# Designing a minibinder against a DUF4440 domain-containing protein

The target was a DUF4440 domain-containing protein from Rhodobacterales.

Target sequence: MALSGIEKLNVWQKAFSTGDTSEVANMLDEDYVFESTEGNNETKSEVLGWVAEGGHSIGDFKIYHEDDNVICGRHSYKQEGEPEWQVMFFARFENNKCKFWKVHGGVKN

Starting binder sequence: SIDEEVKEILRNIVKKLAKEFDFNWNEEFIEMEVDLMEELVEAYGLEGKSEEELEEFVRKFFEKMK

The two are predicted to dock like this:
Amino acid sequence: MALSGIEKLNVWQKAFSTGDTSEVANMLDEDYVFESTEGNNETKSEVLGWVAEGGHSIGDFKIYHEDDNVICGRHSYKQEGEPEWQVMFFARFENNKCKFWKVHGGVKN
Amino acid sequence: SIDEEVKEILRNIVKKLAKEFDFNWNEEFIEMEVDLMEELVEAYGLEGKSEEELEEFVRKFFEKMK
């Protein structure tokens, strides 16, 4: 069965908290692209690299919409030594693999 | 990515509906929502819809955000 949107976010949170990217890697298509708030694109290997470094966390998940191919919503984001952020995200899936994940974040408050 | 003219239409729709829904979003949050709507329009192939159809689409999402 396909993961729910919350379960997909939990896969990311687990990778952030443990540094073990195996489950995230299995969820991501080989052509996966991550787009940051600044509009910079990162490949699957680049994203897995910095996630494995640690110091990041996400929480406070809210799903605005999910279907077989799209999830979107928001979550919190914290990086060690930085203010907490509110993040809006959009992700696209095909054949149960994530092809694209875009975020737009800003400091909370 | 979608045409800049469509993005500007979406920005106007987002601002209008945020006011209608009494969302108190600052400029940064408005732009977050515009970026989200742009991705949704692209994902569902809605670039060719009328402004009225795009507004109806965005309204359905705003109902979910309340």
């Amino acid at each position: 069965m396909a993961l729910s949107g919350i379960e997909k976010l939990n896969v990311w949170q687990k990778a952030f908290s443990t540094g073990d990217t195996s489950e995230v890697a299995n969820m991501l298509d080989e052509d996966y692209v991550f787009e940051s708030t600044e509009g910079n694109n990162e490949t699957k290997s680049e994203v897995l690299g910095w996630v494995a470094e640690g110091g990041h966390s996400i929480g406070d998940f809210k799903i605005y919409h999910e279907d077989d191919n799209v999830i979107c919503g928001r979550h919190s984001y914290k990086q060690e030594g930085e203010p907490e952020w509110q993040v809006m995200f959009f992700a696209r899936f095909e054949n149960n693999k994530c092809k694209f994940w875009k975020v737009h974040g800003g400091v909370k408050n | 990515s979608i045409d800049e003219e469509v993005k500007e239409i979406l920005r106007n729709i987002v601002k209008k509906l945020a006011k209608e829904f009494d969302f108190n979003w600052n400029e940064e949050f408005i732009e977050m929502e515009v970026d989200l709507m742009e991705e949704l329009v692209e994902a569902y192939g809605l670039e060719g819809k009328s402004e009225e159809e795009l507004e109806e689409f965005v309204r359905k999402f705003f109902e979910k955000m309340k």

All structures and binding outcomes described here were predicted by computation, and none was measured in the laboratory.

## The patch around target Y64 and H65

The first candidate, Y44M, was seemingly a weaker binder when modelled with the target. In the binder's second helix, Y44 had hydrogen-bonded to target H65 and D67 and rested against V70. Methionine has neither the ring nor the hydroxyl, and their loss may explain why the binder could no longer be placed reliably.

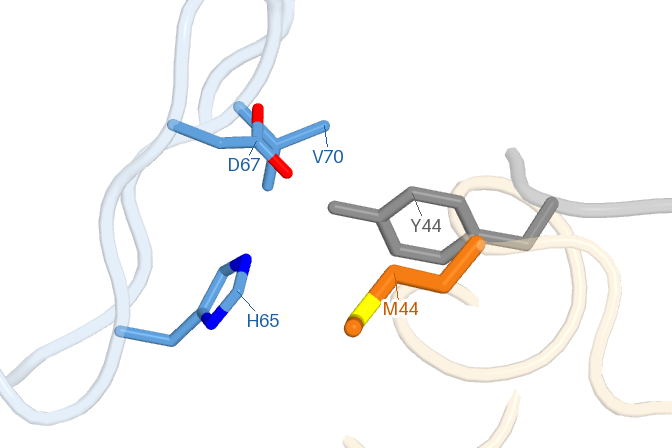
Y44M beside target H65, D67 and V70, with the old side chain in gray, the new one in orange and target residues in blue. Here and below, any dashes link polar atoms that lie close in one sampled model; only those that persist from model to model count as bonds in the text.

F61I, in the third helix, was predicted to improve binding. Both side chains touched target H65, while contacts from binder F29 to target Q86 and from binder M32 to target G105 disappeared. The contacts did not explain the gain, although a smaller hydrophobic group may have fitted more comfortably. This candidate became the parent sequence, on which subsequent substitutions were made.

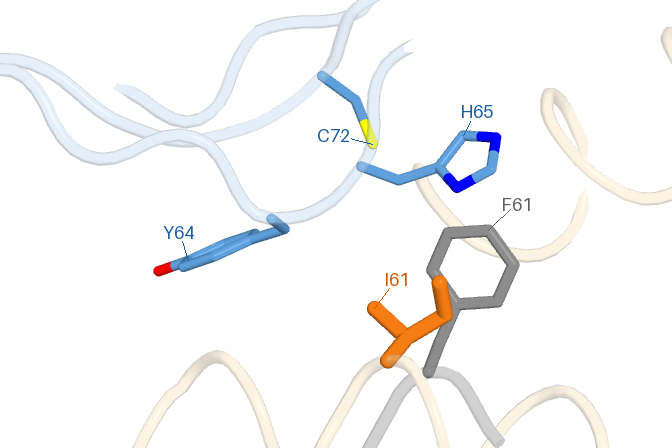
F61I near target Y64, H65 and C72.

Owing to D35K/L36D/I61F, the predicted complex weakened greatly and had no dependable arrangement. Binder D35 had hydrogen-bonded to target H104, and binder L36 had nestled among target Y64, C72, M88 and F90. The candidate reversed one charge, put another into a hydrophobic patch and undid F61I, so no single substitution could be blamed.

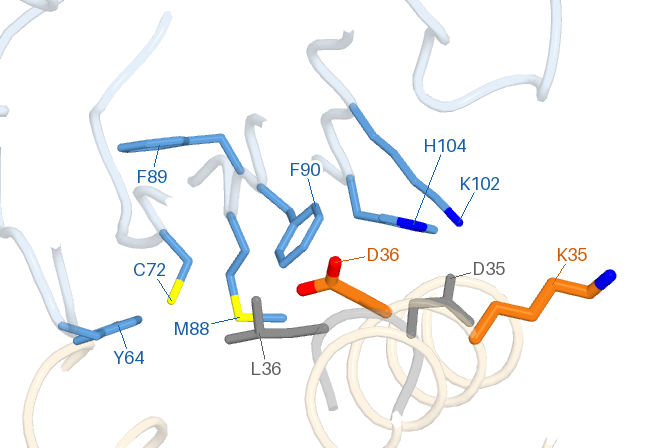
L36D and D35K with target residues including C72, M88, F90, K102 and H104.

M65F left the binder's modelled hold on the target far looser than that of the parent sequence. Binder M65, near the end of the third helix, had lain against target Y64. With phenylalanine the docking became uncertain, perhaps because a rigid ring could not adapt as the flexible methionine had.

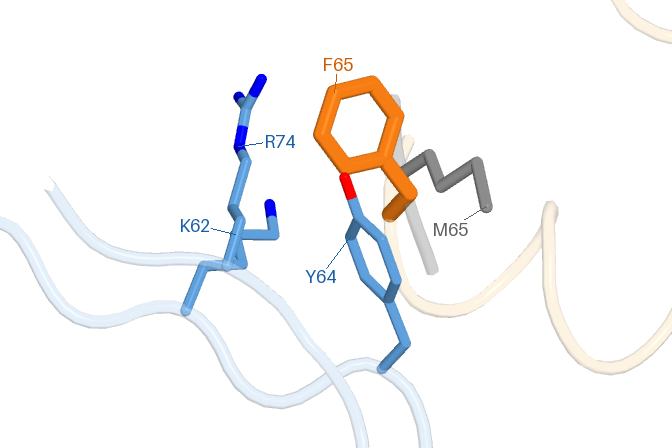
M65F near target K62, Y64 and R74.

## The strand carrying target M88 and F90, and its surroundings

The predicted affinity of E33N came out ahead of the parent sequence. Binder E33, in the second helix, had made no lasting contact, whereas asparagine reached target M88. A shorter, uncharged side chain plausibly sat better beside that nonpolar residue, even though binder A43 lost touch with target F90. E33N was carried forward.

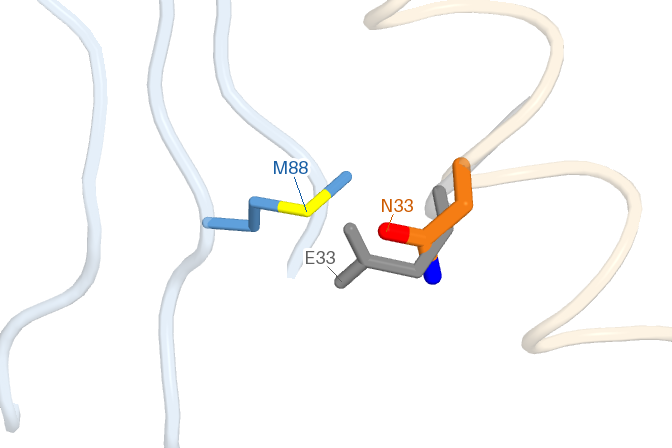
E33N beside target M88.

M65F, made on this new parent sequence, rendered the binder much less sticky toward the target in the prediction. Binder M65 had still leaned on target Y64, and again no trustworthy complex emerged with the ring in its place. The same result in two backgrounds suggested a local problem with phenylalanine.

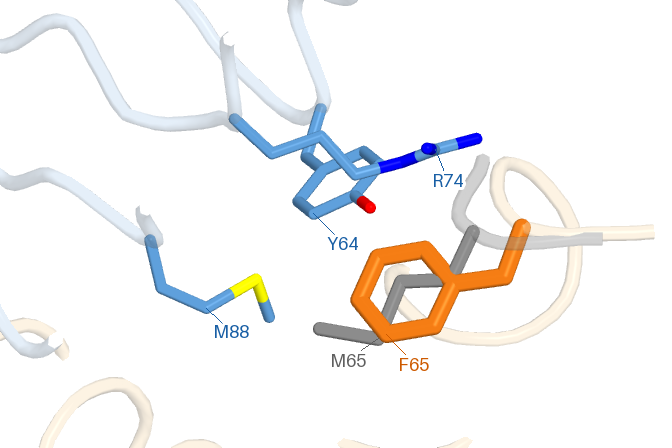
M65F near target Y64, R74 and M88.

The E39K candidate, modelled in the complex, appeared no different as a binder and was not adopted. Binder E39, in the second helix, had touched target F90 and formed a salt bridge with K102. Lysine gave up the bridge but lay along target F90, F100 and K102. Either the charge pair contributed little or the extra packing made up for it.

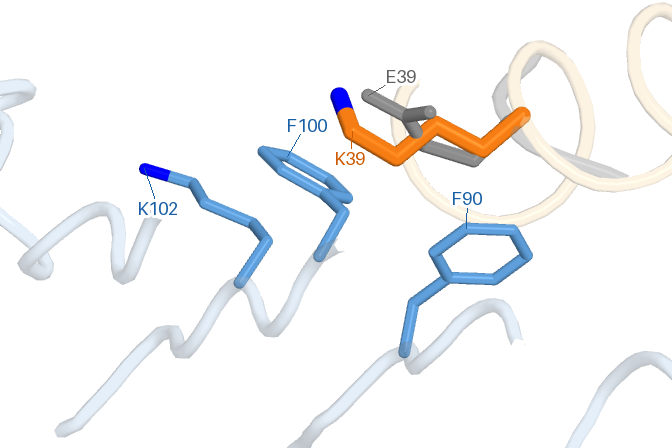
E39K with target F90, F100 and K102.

I61F was predicted to impair binding severely. The restored phenylalanine touched target H65 just as isoleucine had. Binder A43 regained target F90, while the backbone of binder K66 lost a hydrogen bond to target K62. These shifts hardly accounted for so large a drop, but the reversal independently supported isoleucine at position 61.

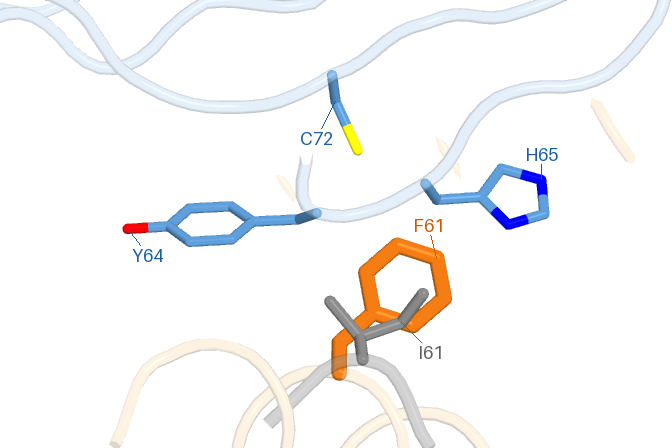
I61F near target Y64, H65 and C72.

With F29D, the computed complex strengthened, and the candidate became the parent sequence. Neither residue at this second-helix position made a persistent contact with the target, so the contacts offered no explanation. One possibility was that aspartate suited a solvent-exposed edge better than an unengaged aromatic ring.

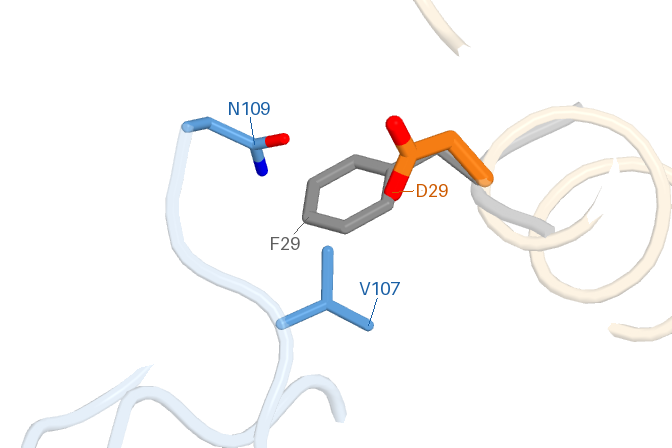
F29D near target V107 and N109.

L40V left the predicted grip on the target much looser. Binder L40, in the second helix, had spanned target C72 and F90, but valine reached only F90. Binder L36 also lost C72, and the backbone of binder M65 lost a hydrogen bond to target R74. Valine is a carbon shorter than leucine and probably left this hydrophobic site underfilled.

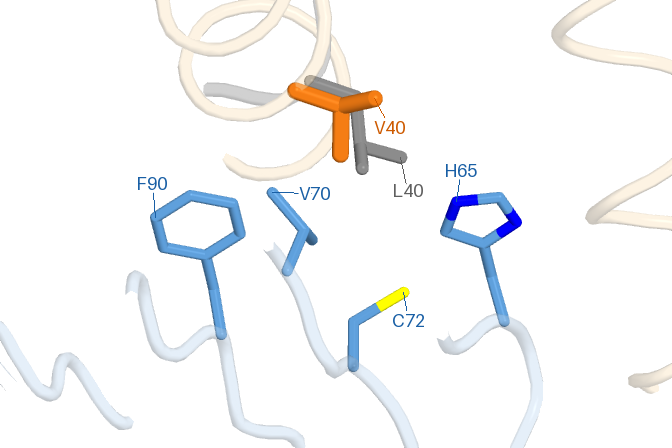
L40V with target H65, V70, C72 and F90.

## The rim of the interface and the second helix

The expected affinity of M32L/A43L/K64M fell far behind the parent sequence, with no convincing binding mode. Binder M32 had contacted target H104, binder A43 had only grazed target V70 and F90, and binder K64 had lain against target Y64. Crowding at 43, altered shape at 32 or lost charge at 64 could each have mattered, but none was tested alone.

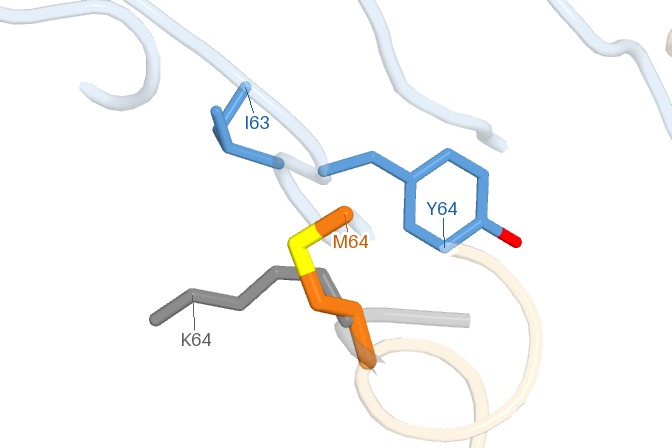
K64M near target I63 and Y64.

D22G made the modelled binder neither more nor less sticky, and the parent sequence stayed unchanged. Position 22 lay in a binder loop and had no sustained target contact before or after, which was consistent with its tolerating the loss of a side chain.

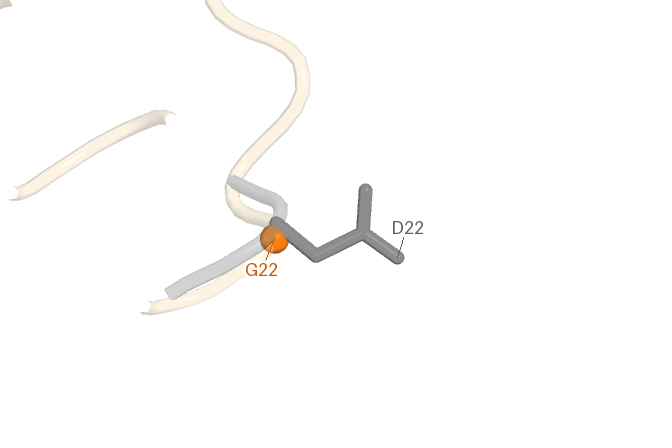
D22G, with no target residue close enough to be drawn.

N33Q/E39F/Y44E was predicted to be a far weaker binder, and its modelled position on the target was unreliable. The substitutions replaced the residues that had touched target M88, paired with target K102 and hydrogen-bonded to target H65 and D67. A glutamate at 44 might have been repelled by D67, although its effect could not be separated from the other two.

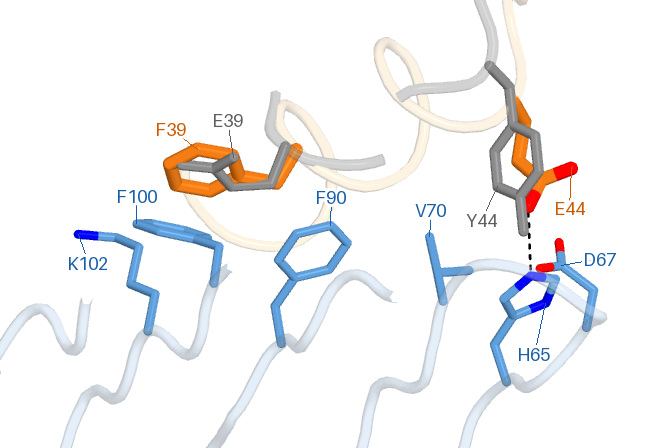
Y44E and E39F with target H65, D67, V70, F90, F100 and K102.

E28Q was expected, on the model's evidence, to impair binding. Near the start of the second helix, neither glutamate nor its neutral counterpart glutamine engaged the target consistently. The backbone hydrogen bond from binder M65 to target R74 vanished at the other end of the interface, but no local contact explained the decline.

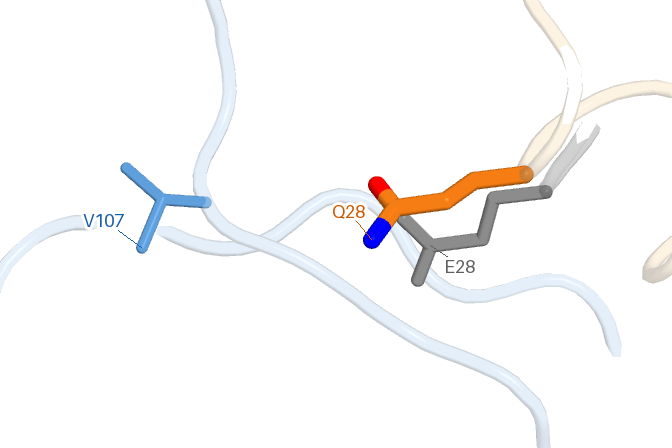
E28Q near target V107.

As a result of N33V/L40Y/Y44N, the predicted complex weakened sharply and lost any well-defined docking. Binder N33 had met target M88, and binder L40 had covered target C72 and F90. Tyrosine may have been too bulky at 40, and asparagine at 44 too short to reach target H65 and D67. Their individual shares remained unknown.

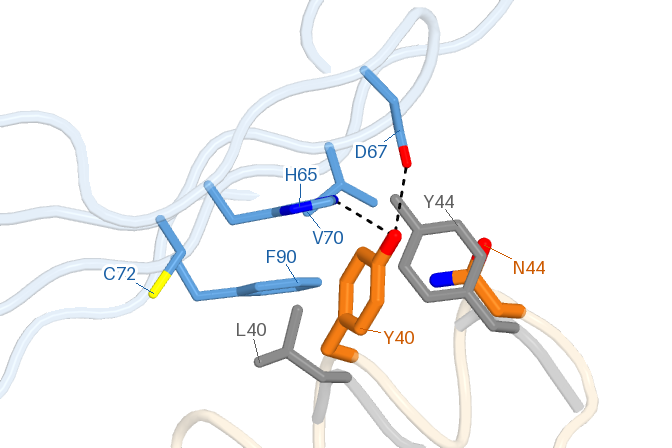
L40Y and Y44N with target H65, D67, V70, C72 and F90.

## Target H65, K102 and H104 and the surface between them

I61E left the computed hold far looser than that of the parent sequence, and the binder found no credible placement. Isoleucine had pressed against target H65, where partly burying a carboxylate was probably costly. Together with the phenylalanine results, this suggested that position 61 needed both nonpolar character and moderate size.

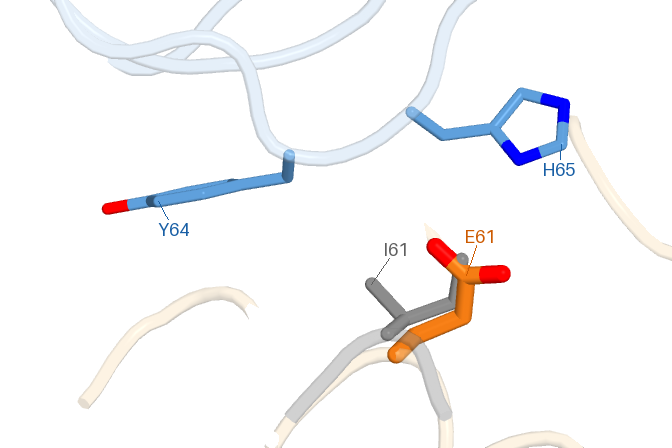
I61E near target Y64 and H65.

The predicted affinity of D35H came out far behind. Binder D35, in the second helix, had formed a salt bridge with target K102 and both touched and hydrogen-bonded to H104. Histidine kept none of these contacts, and the bond from the binder M65 backbone to target R74 went too. A short, negative side chain apparently complemented this lysine and histidine pair in a way the ring could not.

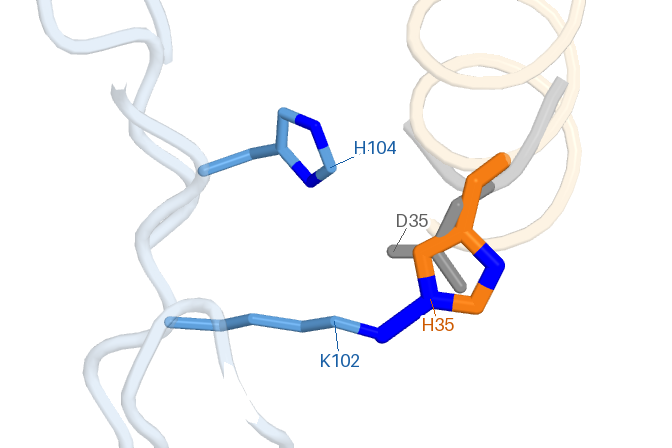
D35H with target K102 and H104.

E39D rendered the binder about as sticky as before in the prediction and was not retained. Although shorter, aspartate preserved the contact with target F90 and the salt bridge to K102. Since lysine had also been tolerated, binder position 39 seemed much less demanding about charge than its neighbor at 35 was about side-chain identity.

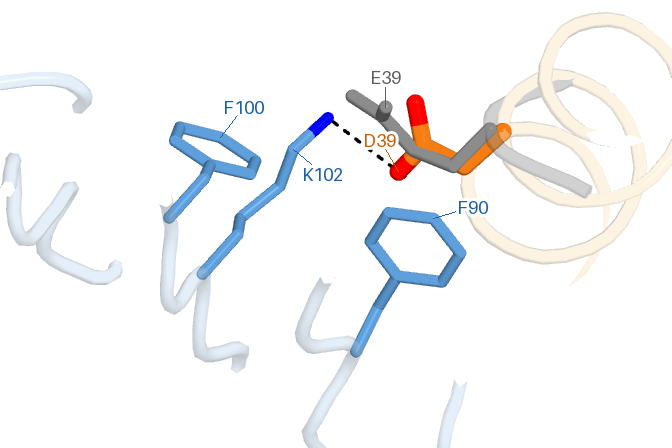
E39D with target F90, F100 and K102.

The E28Q/L36I/E38G candidate, modelled with the target, was seemingly a stronger binder and was adopted. Binder Q28 now touched target G106. Binder I36 kept target C72, M88 and F90 and exchanged Y64 for F89, while position 38 stayed out of contact. Binder D29 gained a hydrogen bond to target Q86, and binder M32 gained target Q86 and V87.

Binder Y44 meanwhile stopped packing against target D67 but kept its hydrogen bond, and the backbone bonds from binder M65 and K66 to target R74 and K62 were lost. The second helix may have settled differently along the target strands. No substitution could take the credit alone, particularly as E28Q by itself had been unfavorable.

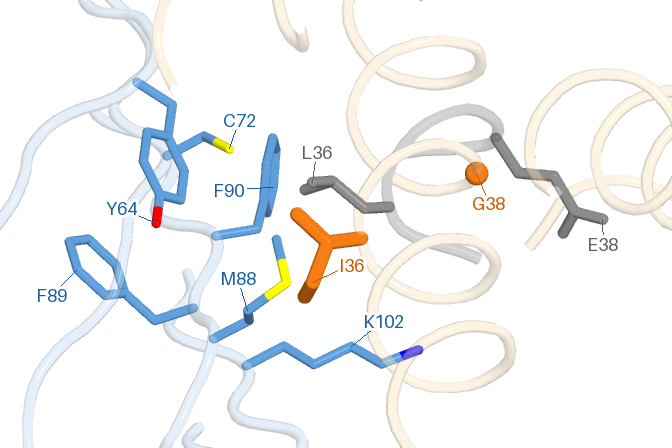
L36I and E38G with target residues including Y64, C72, M88, F89 and F90.

## What the target wants from a binder

That last candidate was the best overall and was predicted to bind far better than the starting design, through a confidently modelled interface. It carried E28Q/F29D/E33N/L36I/E38G/F61I.

Final binder sequence: SIDEEVKEILRNIVKKLAKEFDFNWNEQDIEMNVDIMGELVEAYGLEGKSEEELEEFVRKIFEKMK

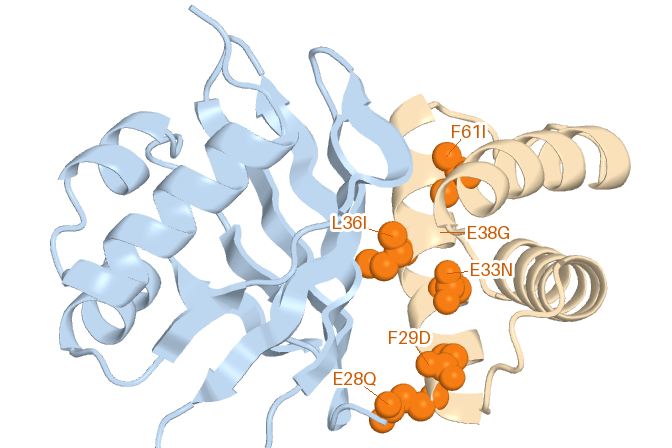
The whole final complex, with the target in pale blue, the binder in pale orange and side chains that differ from the start as orange spheres.

The predictions favored a helix laid across the target's strands, with aliphatic side chains at binder positions 36 and 40 covering target C72, M88 and F90. Leucine or isoleucine served at 36, while 40 preferred leucine to the shorter valine. Two polar anchors flanked this core: binder D35 at target H104, and binder Y44 at target H65 and D67. From the third helix, the predictions favored isoleucine at 61 against target H65 and methionine at 65 against target Y64.

Toward the edge, the binder did better in the models with asparagine at 33 and aspartate at 29, while M32 lay along target Q86, V87, M88 and H104. Position 39 accepted glutamate, aspartate or lysine, and loop position 22 tolerated glycine.

The substitutions that the predictions most clearly argued against were histidine at 35, valine at 40, methionine at 44, phenylalanine or glutamate at 61, and phenylalanine at 65. Glutamine at 28 was favored only in the company of L36I/E38G.